# Editing a Nanobody Against a DUF6894 Domain-Containing Protein

The target was a DUF6894 domain-containing protein, possibly one domain of a longer chain.

Target sequence: MPRYHFHFREGGRTTKDLEGTELADEEEAVREAMFAAKEMIAHALLRGEPVPRGAEFDVTDSEGRHLYSFQFSFAADYSIAVL

Starting nanobody, numbered sequentially along the chain: QVQLVESGGGLVQTGGSLRLSCAASGRTSSIYVMGWFRQAPGKEREFVSSIVLDLGVLFYANSVKGRFTISRDNAKNTVYLQMNSLKAEDTAVYYCAAGVDEYSSPISPSKMDYWGQGTQVTVSS

Predicted starting complex, target first:
């Protein structure tokens, strides 16, 4: 199975995912990224903290090739702030 | 049930900018993801950028990261693609696409349910 790495960036700081995760393909890697995003949003809500706006994940393969990135937007803050 | 209409394409010089719009109509409350794909002559349709509407999560292909920005206007059911620092390699027909299912992939054209007609972007030197 291919291995994917999900490097995290926030406020100019990068946290490298050195271990990575074995996933079947890029589509499953996207699903894993979406699950992680949902967990981060839920965790922020449970702690009464702001959703990590401007945070970015940079997804690479095991050879370090950049595939895509994703980030949280201001739109998510609107949905969450209306509690 | 969903119709997508693109606009904003055109001819621009290298280093220039364009803003694409995609207006959605019909059963728009069912849309989970909206995004942009492009197809250059003789190539397969490729992912550019998308937004997962419920989560507000934005995806970018590595080739456009830092140059293109996807955004939405909630009041108009419209997504935009601001394209800056355009290069000749960005020349393509740009298609808006929408997926209505949480299993719709934000990056795969084969997983999108609805497509616009496309708008031509041509970048000349």
């Amino acid at each position: 199975m291919p291995r994917y790495h999900f490097h995290f960036r926030e406020g100019g700081r990068t946290t490298k995912d050195l271990e990575g995760t074995e996933l079947a393909d890029e589509e499953e890697a996207v699903r894993e990224a979406m699950f992680a995003a949902k967990e981060m949003i839920a965790h922020a809500l449970l702690r009464g903290e702001p959703v990590p706006r401007g945070a970015e994940f940079d997804v690479t393969d095991s050879e370090g090739r950049h595939l895509y990135s994703f980030q949280f937007s201001f739109a998510a803050d609107y949905s969450i702030a209306v509690l | 049930q969903v119709q997508l209409v693109e606009s904003g394409g055109g001819l621009v010089q290298t280093g220039g900018s364009l803003r694409l719009s995609c207006a959605a109509s019909g059963r728009t409350s069912s849309i989970y993801v909206m995004g942009w794909f492009r197809q250059a002559p003789g190539k397969e349709r490729e992912f550019v950028s998308s937004i997962v509407l419920d989560l507000g999560v934005l995806f970018y292909a590595n080739s456009v990261k830092g140059r293109f920005t996807i955004s939405r206007d909630n009041a108009k059911n419209t997504v935009y693609l601001q394209m800056n620092s355009l290069k000749a390699e960005d020349t393509a027909v740009y298609y808006c696409a929408a997926g209505v299912d949480e299993y719709s992939s934000p990056i795969s054209p084969s997983k999108m349910d609805y497509w616009g007609q496309g708008t031509q972007v041509t970048v000349s030197s």

Every structure described here, and every gain, loss or tie in binding, was computed; none was measured in a laboratory.

## Step 1: D54S and L58R

The first step made two edits in CDR2, the binder's second loop. D54S replaced an acid with a small polar residue, and L58R replaced a greasy side chain with a long, positively charged one. The starting design had no reliable predicted placement on the target, so we could not say what D54 or L58 touched.

Predicted affinity decreased, and the starting design remained the working design. The edited version had no trustworthy placement either, so the contacts could not explain the drop or divide it between the two edits.

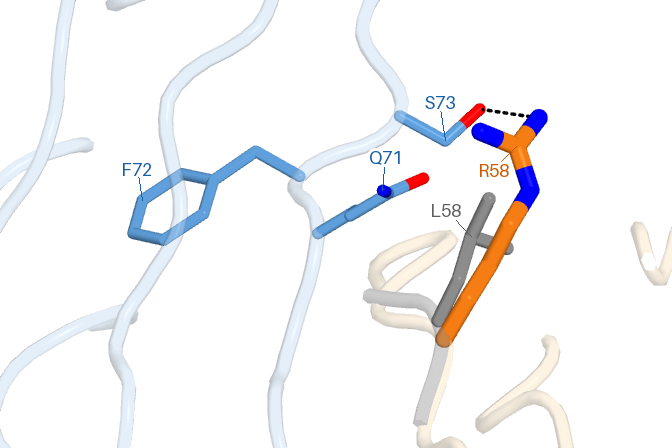
Close-up of L58R, with the old side chain in gray, the new one in orange and the target's Q71, F72 and S73 in blue. The close-ups each come from a single predicted structure, whose polar contacts are dashed; the text goes by what most predictions agree on, which may be fewer bonds.

## Step 2: Y103T

Next came a single edit in CDR3, the third loop. Y103T exchanged a large aromatic side chain for a small polar one. Again, there was no dependable picture of what Y103 had touched.

The edited nanobody was predicted to be a stronger binder, so T103 was carried forward. A usable predicted complex now appeared, yet T103 itself held no lasting contact with the target. The gain therefore could not be traced to a new bond at this position, and the contacts left its cause open.

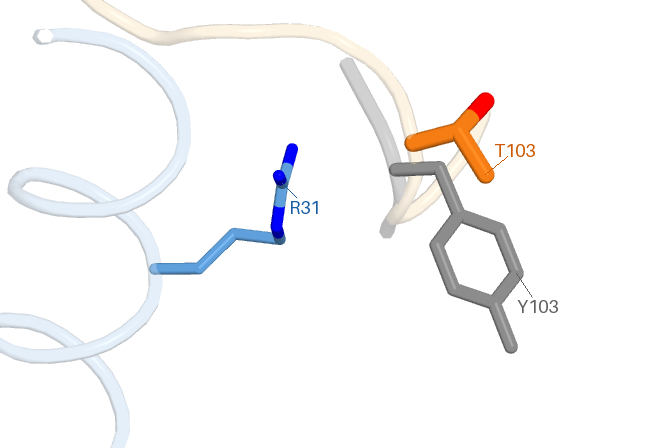
Close-up of Y103T, with the target's R31.

## Step 3: D54S and L58V

Step 3 returned to CDR2. In the working design, D54 had no stable partner on the target. L58 paired backbone to backbone with the target's Q71, while its side chain rested on Q71 and S73. The edits were D54S and L58V.

Predicted affinity was essentially unchanged, and the working design stayed as it was. S54 had no stable partner either, and V58 kept every contact L58 had made. That fits simple chemistry: valine is shorter than leucine but still hydrophobic, so it could plausibly do the same job.

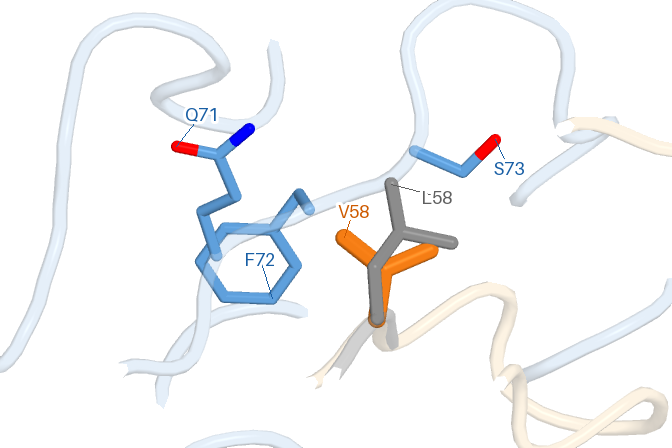
Close-up of L58V, with the target's Q71, F72 and S73.

## Step 4: I107R and S108A

Here two neighbors in CDR3 changed together. I107 sat against the target's V30 and Y68, a hydrophobic patch, and S108 made only slight contact with E27. I107R brought in a positive charge, and S108A removed a hydroxyl.

Predicted binding weakened greatly, and neither edit was kept. The model no longer placed either residue reliably. A likely reason is that a charged arginine was a poor substitute for isoleucine beside V30 and Y68, but the paired edits do not prove it.

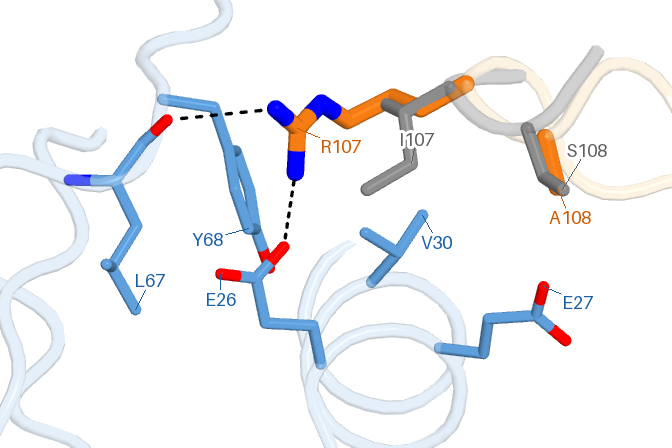
Close-up of I107R and S108A, with the target's E26, E27, V30, L67 and Y68.

## Step 5: L55D

L55, in CDR2, lay against the target's K38. The edit L55D replaced its hydrophobic side chain with a shorter, negatively charged one, facing a lysine of opposite charge.

The result was expected to be a much weaker binder, and L55 stayed. D55 had no reliable placement, so no salt bridge with K38 could be claimed. Perhaps the lost hydrophobic surface mattered more than any attraction between the charges.

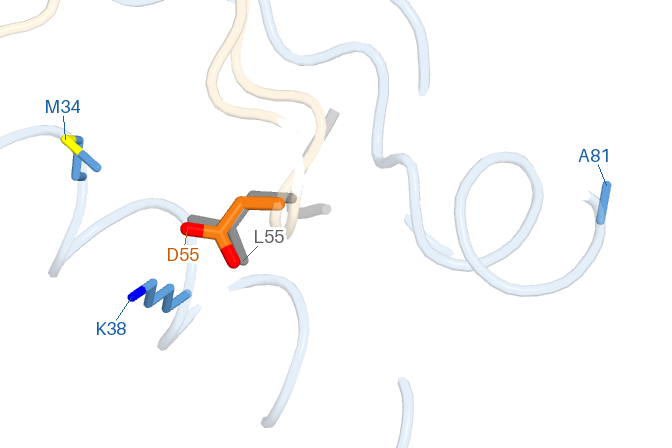
Close-up of L55D, with the target's M34, K38 and A81.

## Step 6: L58V and F59V

This step trimmed two adjacent CDR2 side chains. L58 still paired with the backbone of the target's Q71 and rested on Q71 and S73. F59 covered a broad hydrophobic patch: V30, M34, Y68 and F70. The edits were L58V and F59V.

Predicted affinity increased by a large margin, and both valines joined the working design. V58 kept its backbone pairing and its contact with Q71 but left S73, while V59 touched only F70. Elsewhere, the binder's N62 reached L67 and P106 reached M34, though V57 lost F72 and K65 lost a salt bridge with D58. The smaller side chains may have let neighboring residues settle against the target. The edits were not separated, so neither can claim the gain.

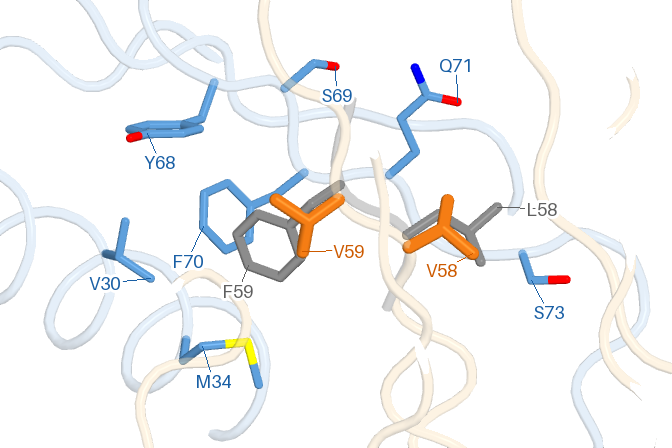
Close-up of L58V and F59V, with the target's V30, M34, Y68, S69, F70, Q71 and S73.

## Step 7: G56R

G56, also in CDR2, has no side chain. Its backbone was hydrogen-bonded to the backbone of the target's S73. G56R added a long, positively charged side chain at that spot.

The edited design was predicted to bind far more weakly, and G56 was retained. On paper R56 looked good: it kept the backbone bond, lay against F74 and formed a salt bridge with D77. Those contacts do not explain the loss. One possibility is that the added bulk was costly in a place that had held only glycine.

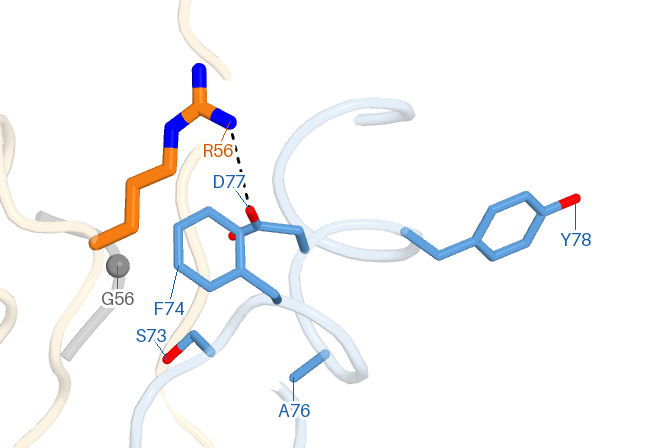
Close-up of G56R, with the target's S73, F74, A76, D77 and Y78.

## Step 8: L55D

The edit L55D came up again, now on a changed working design. L55 had become more deeply involved: its side chain met the target's K38, I41 and V82, and its backbone hydrogen-bonded to Y78.

Once more, predicted affinity decreased sharply, and leucine remained. D55 touched only K38. Elsewhere, G56 gained a backbone hydrogen bond to S73 and V59 gained contact with Y68, but these did not rescue the design. Aspartate is charged and poorly suited to hydrophobic neighbors such as I41 and V82, which probably contributed to the loss.

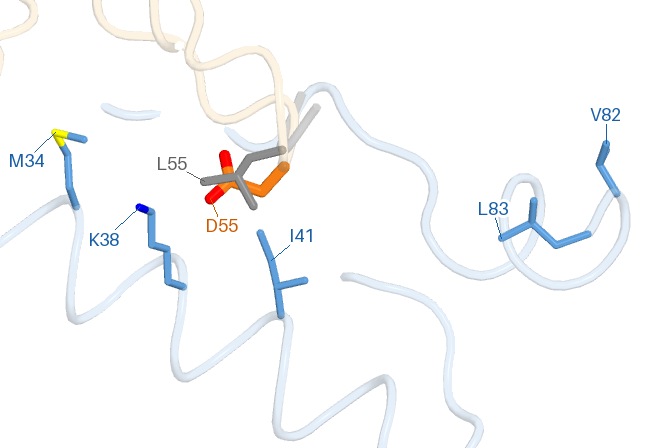
Close-up of L55D on the updated design, with the target's M34, K38, I41, V82 and L83.

## Step 9: Y32A and I107F

Step 9 paired edits in two loops. Y32, in CDR1, grazed the target's M34 and K38. I107, in CDR3, rested on V30 and Y68. Y32A cut an aromatic side chain down to a methyl group, and I107F put a larger aromatic in place of isoleucine.

Together they were predicted to weaken binding severely, so neither was carried forward. Both new residues lacked a dependable placement. Phenylalanine is hydrophobic, so greasiness alone was evidently not enough to save the pair; its different size and shape may have been a problem, as may the lost tyrosine.

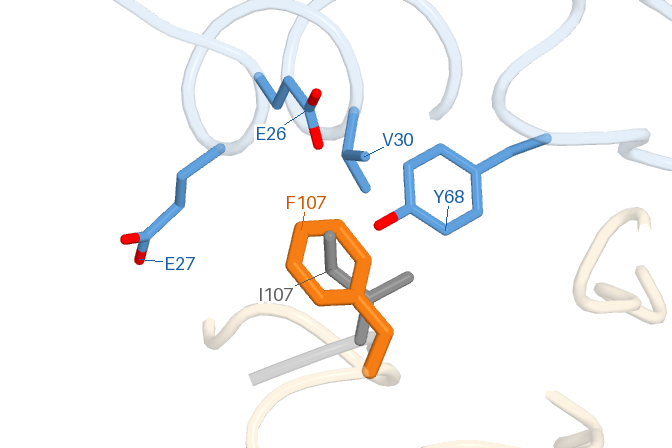
Close-up of I107F, with the target's E26, E27, V30 and Y68.

## Step 10: V57D

V57, in CDR2, lay against the target's F70. The edit V57D put an acid where a hydrophobic side chain had been.

The edited nanobody was expected to be a far stronger binder, and D57 entered the working design. It still touched F70, and its side chain now hydrogen-bonded to the backbone of S73. Valine's side chain cannot form such a bond, which may be part of the advantage. Around it, Y32 settled on M34, V59 reached V30, and D54 formed a salt bridge with K38. G56 gave up its backbone pairing with S73.

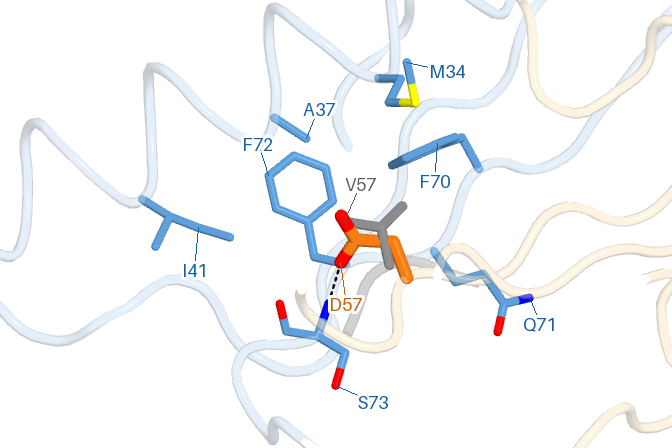
Close-up of V57D, with the target's M34, A37, I41, F70, Q71, F72 and S73.

## Step 11: D54N and S105I

Both residues edited here now had clear partners. D54 held its salt bridge with the target's K38. S105, in CDR3, touched E27 and used its side chain to hydrogen-bond to that residue's backbone. The edits were D54N and S105I.

Predicted affinity decreased, and the working design stood. N54 merely grazed D77, while I105 still touched E27 but without the hydrogen bond. I107 gained contact with E26, whereas Y32 and V52 both came away from M34. Asparagine carries no charge and isoleucine's side chain cannot hydrogen-bond, so either edit could have contributed.

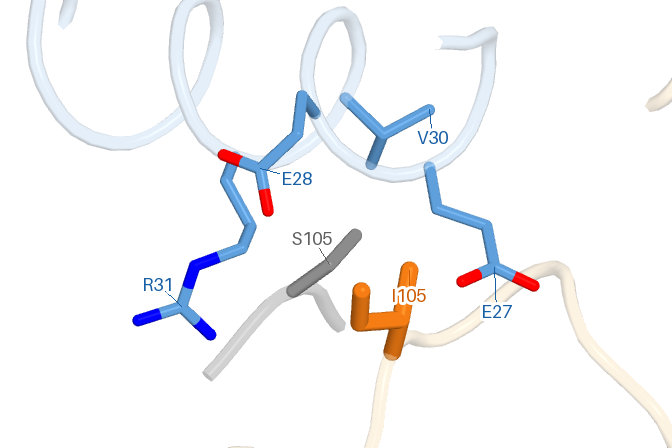
Close-up of S105I, with the target's E27, E28, V30 and R31.

## Step 12: Y32L and V59Y

Y32 rested on the target's M34, and V59 lay against V30 and F70. Y32L kept a hydrophobic side chain but removed the aromatic ring, while V59Y introduced a large ring in place of compact valine.

The pair was predicted to be a much weaker binder, and both original residues stayed. Neither new side chain could be placed with confidence. Tyrosine's bulk at position 59 may have been hard to accommodate, although the change at position 32 could also have contributed.

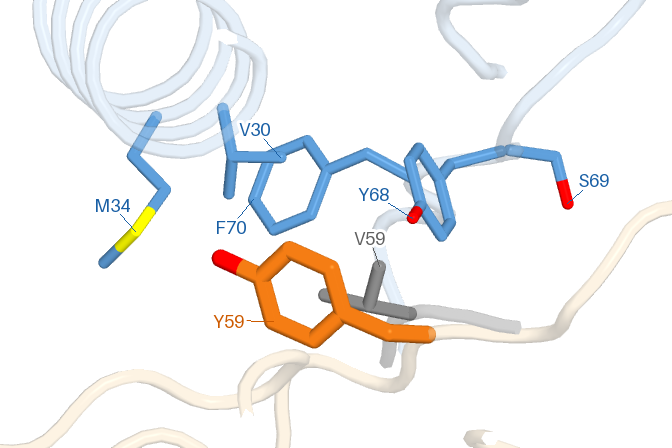
Close-up of V59Y, with the target's V30, M34, Y68, S69 and F70.

## Step 13: D54Y

D54 was edited alone this time. Its salt bridge with the target's K38 was in place, and D54Y exchanged the acid for a large, uncharged aromatic.

Predicted binding became much weaker, so D54 was kept. Y54 found no lasting partner. I107 picked up E26, but Y32 and V52 left M34, and V59 left V30. Losing the negative charge opposite K38 offers a straightforward, if partial, explanation.

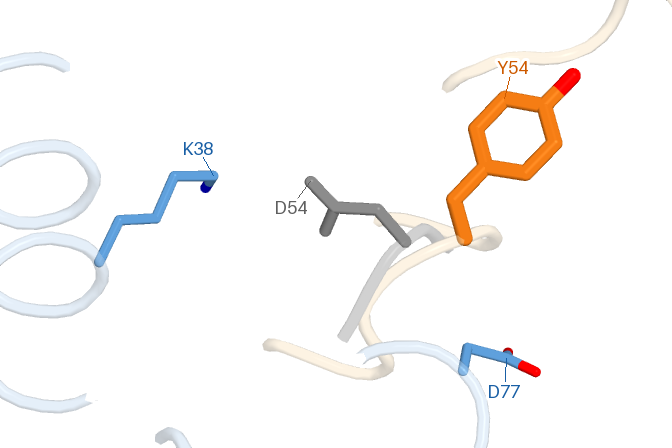
Close-up of D54Y, with the target's K38 and D77.

## Step 14: S108N

S108, in CDR3, both touched the target's E27 and hydrogen-bonded to it. S108N substituted a larger side chain that was still polar.

The design was expected to bind far less strongly, and S108 remained. N108 kept the hydrogen bond but lost the close packing. There were gains elsewhere: the backbone of E102 bonded to R31, I107 met E26, and K111 formed a salt bridge with E27. Against these, Y32 lost M34, V59 lost V30, and S105 lost its bond to the backbone of E27. The larger asparagine may have disturbed a snug arrangement.

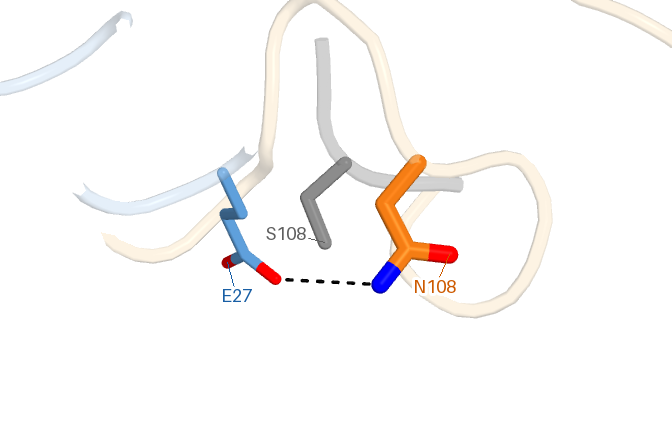
Close-up of S108N, with the target's E27.

## Step 15: V59Y and S105L

V59Y returned with a different partner, S105L. V59 was resting on the target's V30 and F70, and S105 was touching E27 and hydrogen-bonding to its backbone.

Predicted affinity again decreased greatly, and neither edit was adopted. Both new residues lacked a reliable placement. Leucine's side chain cannot replace serine's hydrogen bond, and tyrosine is much bulkier than valine; either could have done the damage.

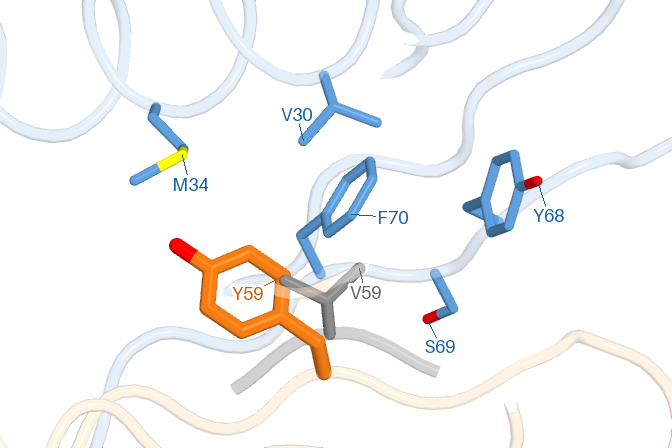
Close-up of V59Y, with the target's V30, M34, Y68, S69 and F70.

## Step 16: T103S

The backbone of T103 now hydrogen-bonded to the target's R31. T103S was a small edit, removing one methyl group while keeping the hydroxyl.

Even so, it was predicted to weaken binding greatly, and T103 stayed. S103 made the same backbone bond, so contacts at this position do not explain the result. Farther away, I107 gained E26, and K111 formed a salt bridge with E27 but also came near the like-charged R31. V59 lost V30, and S105 lost its bond to E27's backbone. The missing methyl may have affected how the loop settled, but that is only a guess.

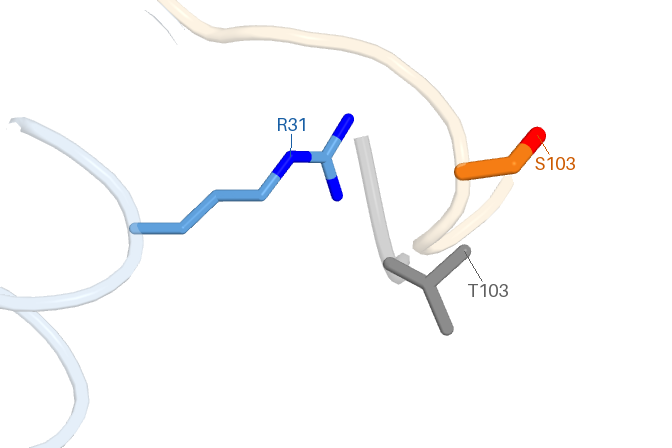
Close-up of T103S, with the old binder laid onto the new pose and the target's R31.

## Step 17: Y32T

Y32 was resting on the target's M34. Y32T replaced its aromatic ring with a small polar side chain.

The edited design was expected to be a much weaker binder, and Y32 was kept. T32 had no lasting contact with the target. I107 gained E26 and K111 gained a salt bridge with E27, while S105 lost its bond to E27's backbone. The simplest inference is that threonine was too small to replace tyrosine's broad surface beside M34.

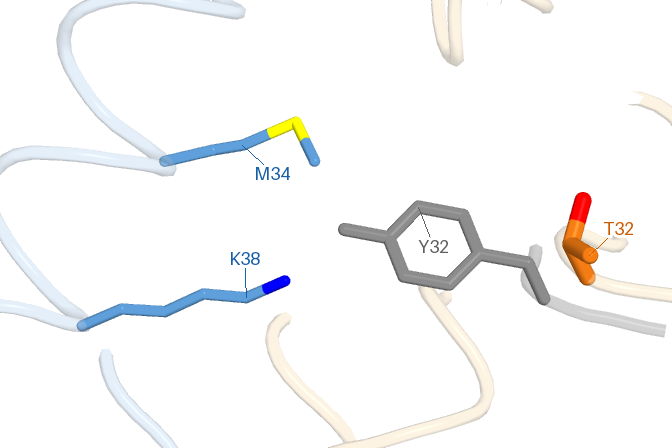
Close-up of Y32T, with the target's M34 and K38.

## The final design

The overall best was the working design from step 10, carrying Y103T, L58V, F59V and V57D. It was predicted to bind far more strongly than the start, in a confidently modelled complex.

Final sequence: QVQLVESGGGLVQTGGSLRLSCAASGRTSSIYVMGWFRQAPGKEREFVSSIVLDLGDVVYANSVKGRFTISRDNAKNTVYLQMNSLKAEDTAVYYCAAGVDETSSPISPSKMDYWGQGTQVTVSS

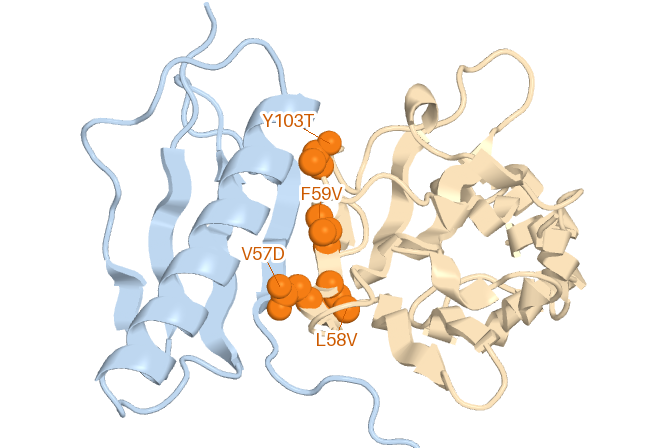
The whole final complex, with the target in pale blue, the binder in pale orange and the side chains that differ from the start as orange spheres.

## What this target wants from a binder

The predictions favor a compact hydrophobic surface against the target's V30, M34, Y68 and F70. V59 and I107 carry much of it, helped by P106, V52 and F47. At position 59, valine is favored over bulky tyrosine, though tyrosine was only tested alongside other edits. At 107, isoleucine is favored over arginine and phenylalanine, with the same caution. Position 32 favors tyrosine beside M34: threonine alone lost badly, as did pairs containing alanine or leucine.

CDR2 needs different chemistry at neighboring positions. Leucine is favored at 55, where aspartate failed twice by itself, and glycine at 56, where arginine failed despite new contacts. Aspartate is favored at 57, where it reaches the backbone of S73. An acid at 54 suits K38 once the salt bridge has formed; before that, serine paired with L58V made no difference. Position 58 accepts leucine or valine while its backbone pairs with Q71. Y60 and N62 extend that backbone pairing to S69 and L67.

In CDR3, small polar residues are favored near E27. Serine at 108 outperformed asparagine, and serine at 105 is preferred over isoleucine or leucine, though those two were tested only in pairs. Threonine at 103 beat both tyrosine and serine, for reasons the contacts do not reveal.

The predictions advise against burying charge in the hydrophobic patch, adding bulk at 56 or 59, or giving up the acid facing K38. They also warn that an added contact, even a salt bridge, does not guarantee stronger predicted binding.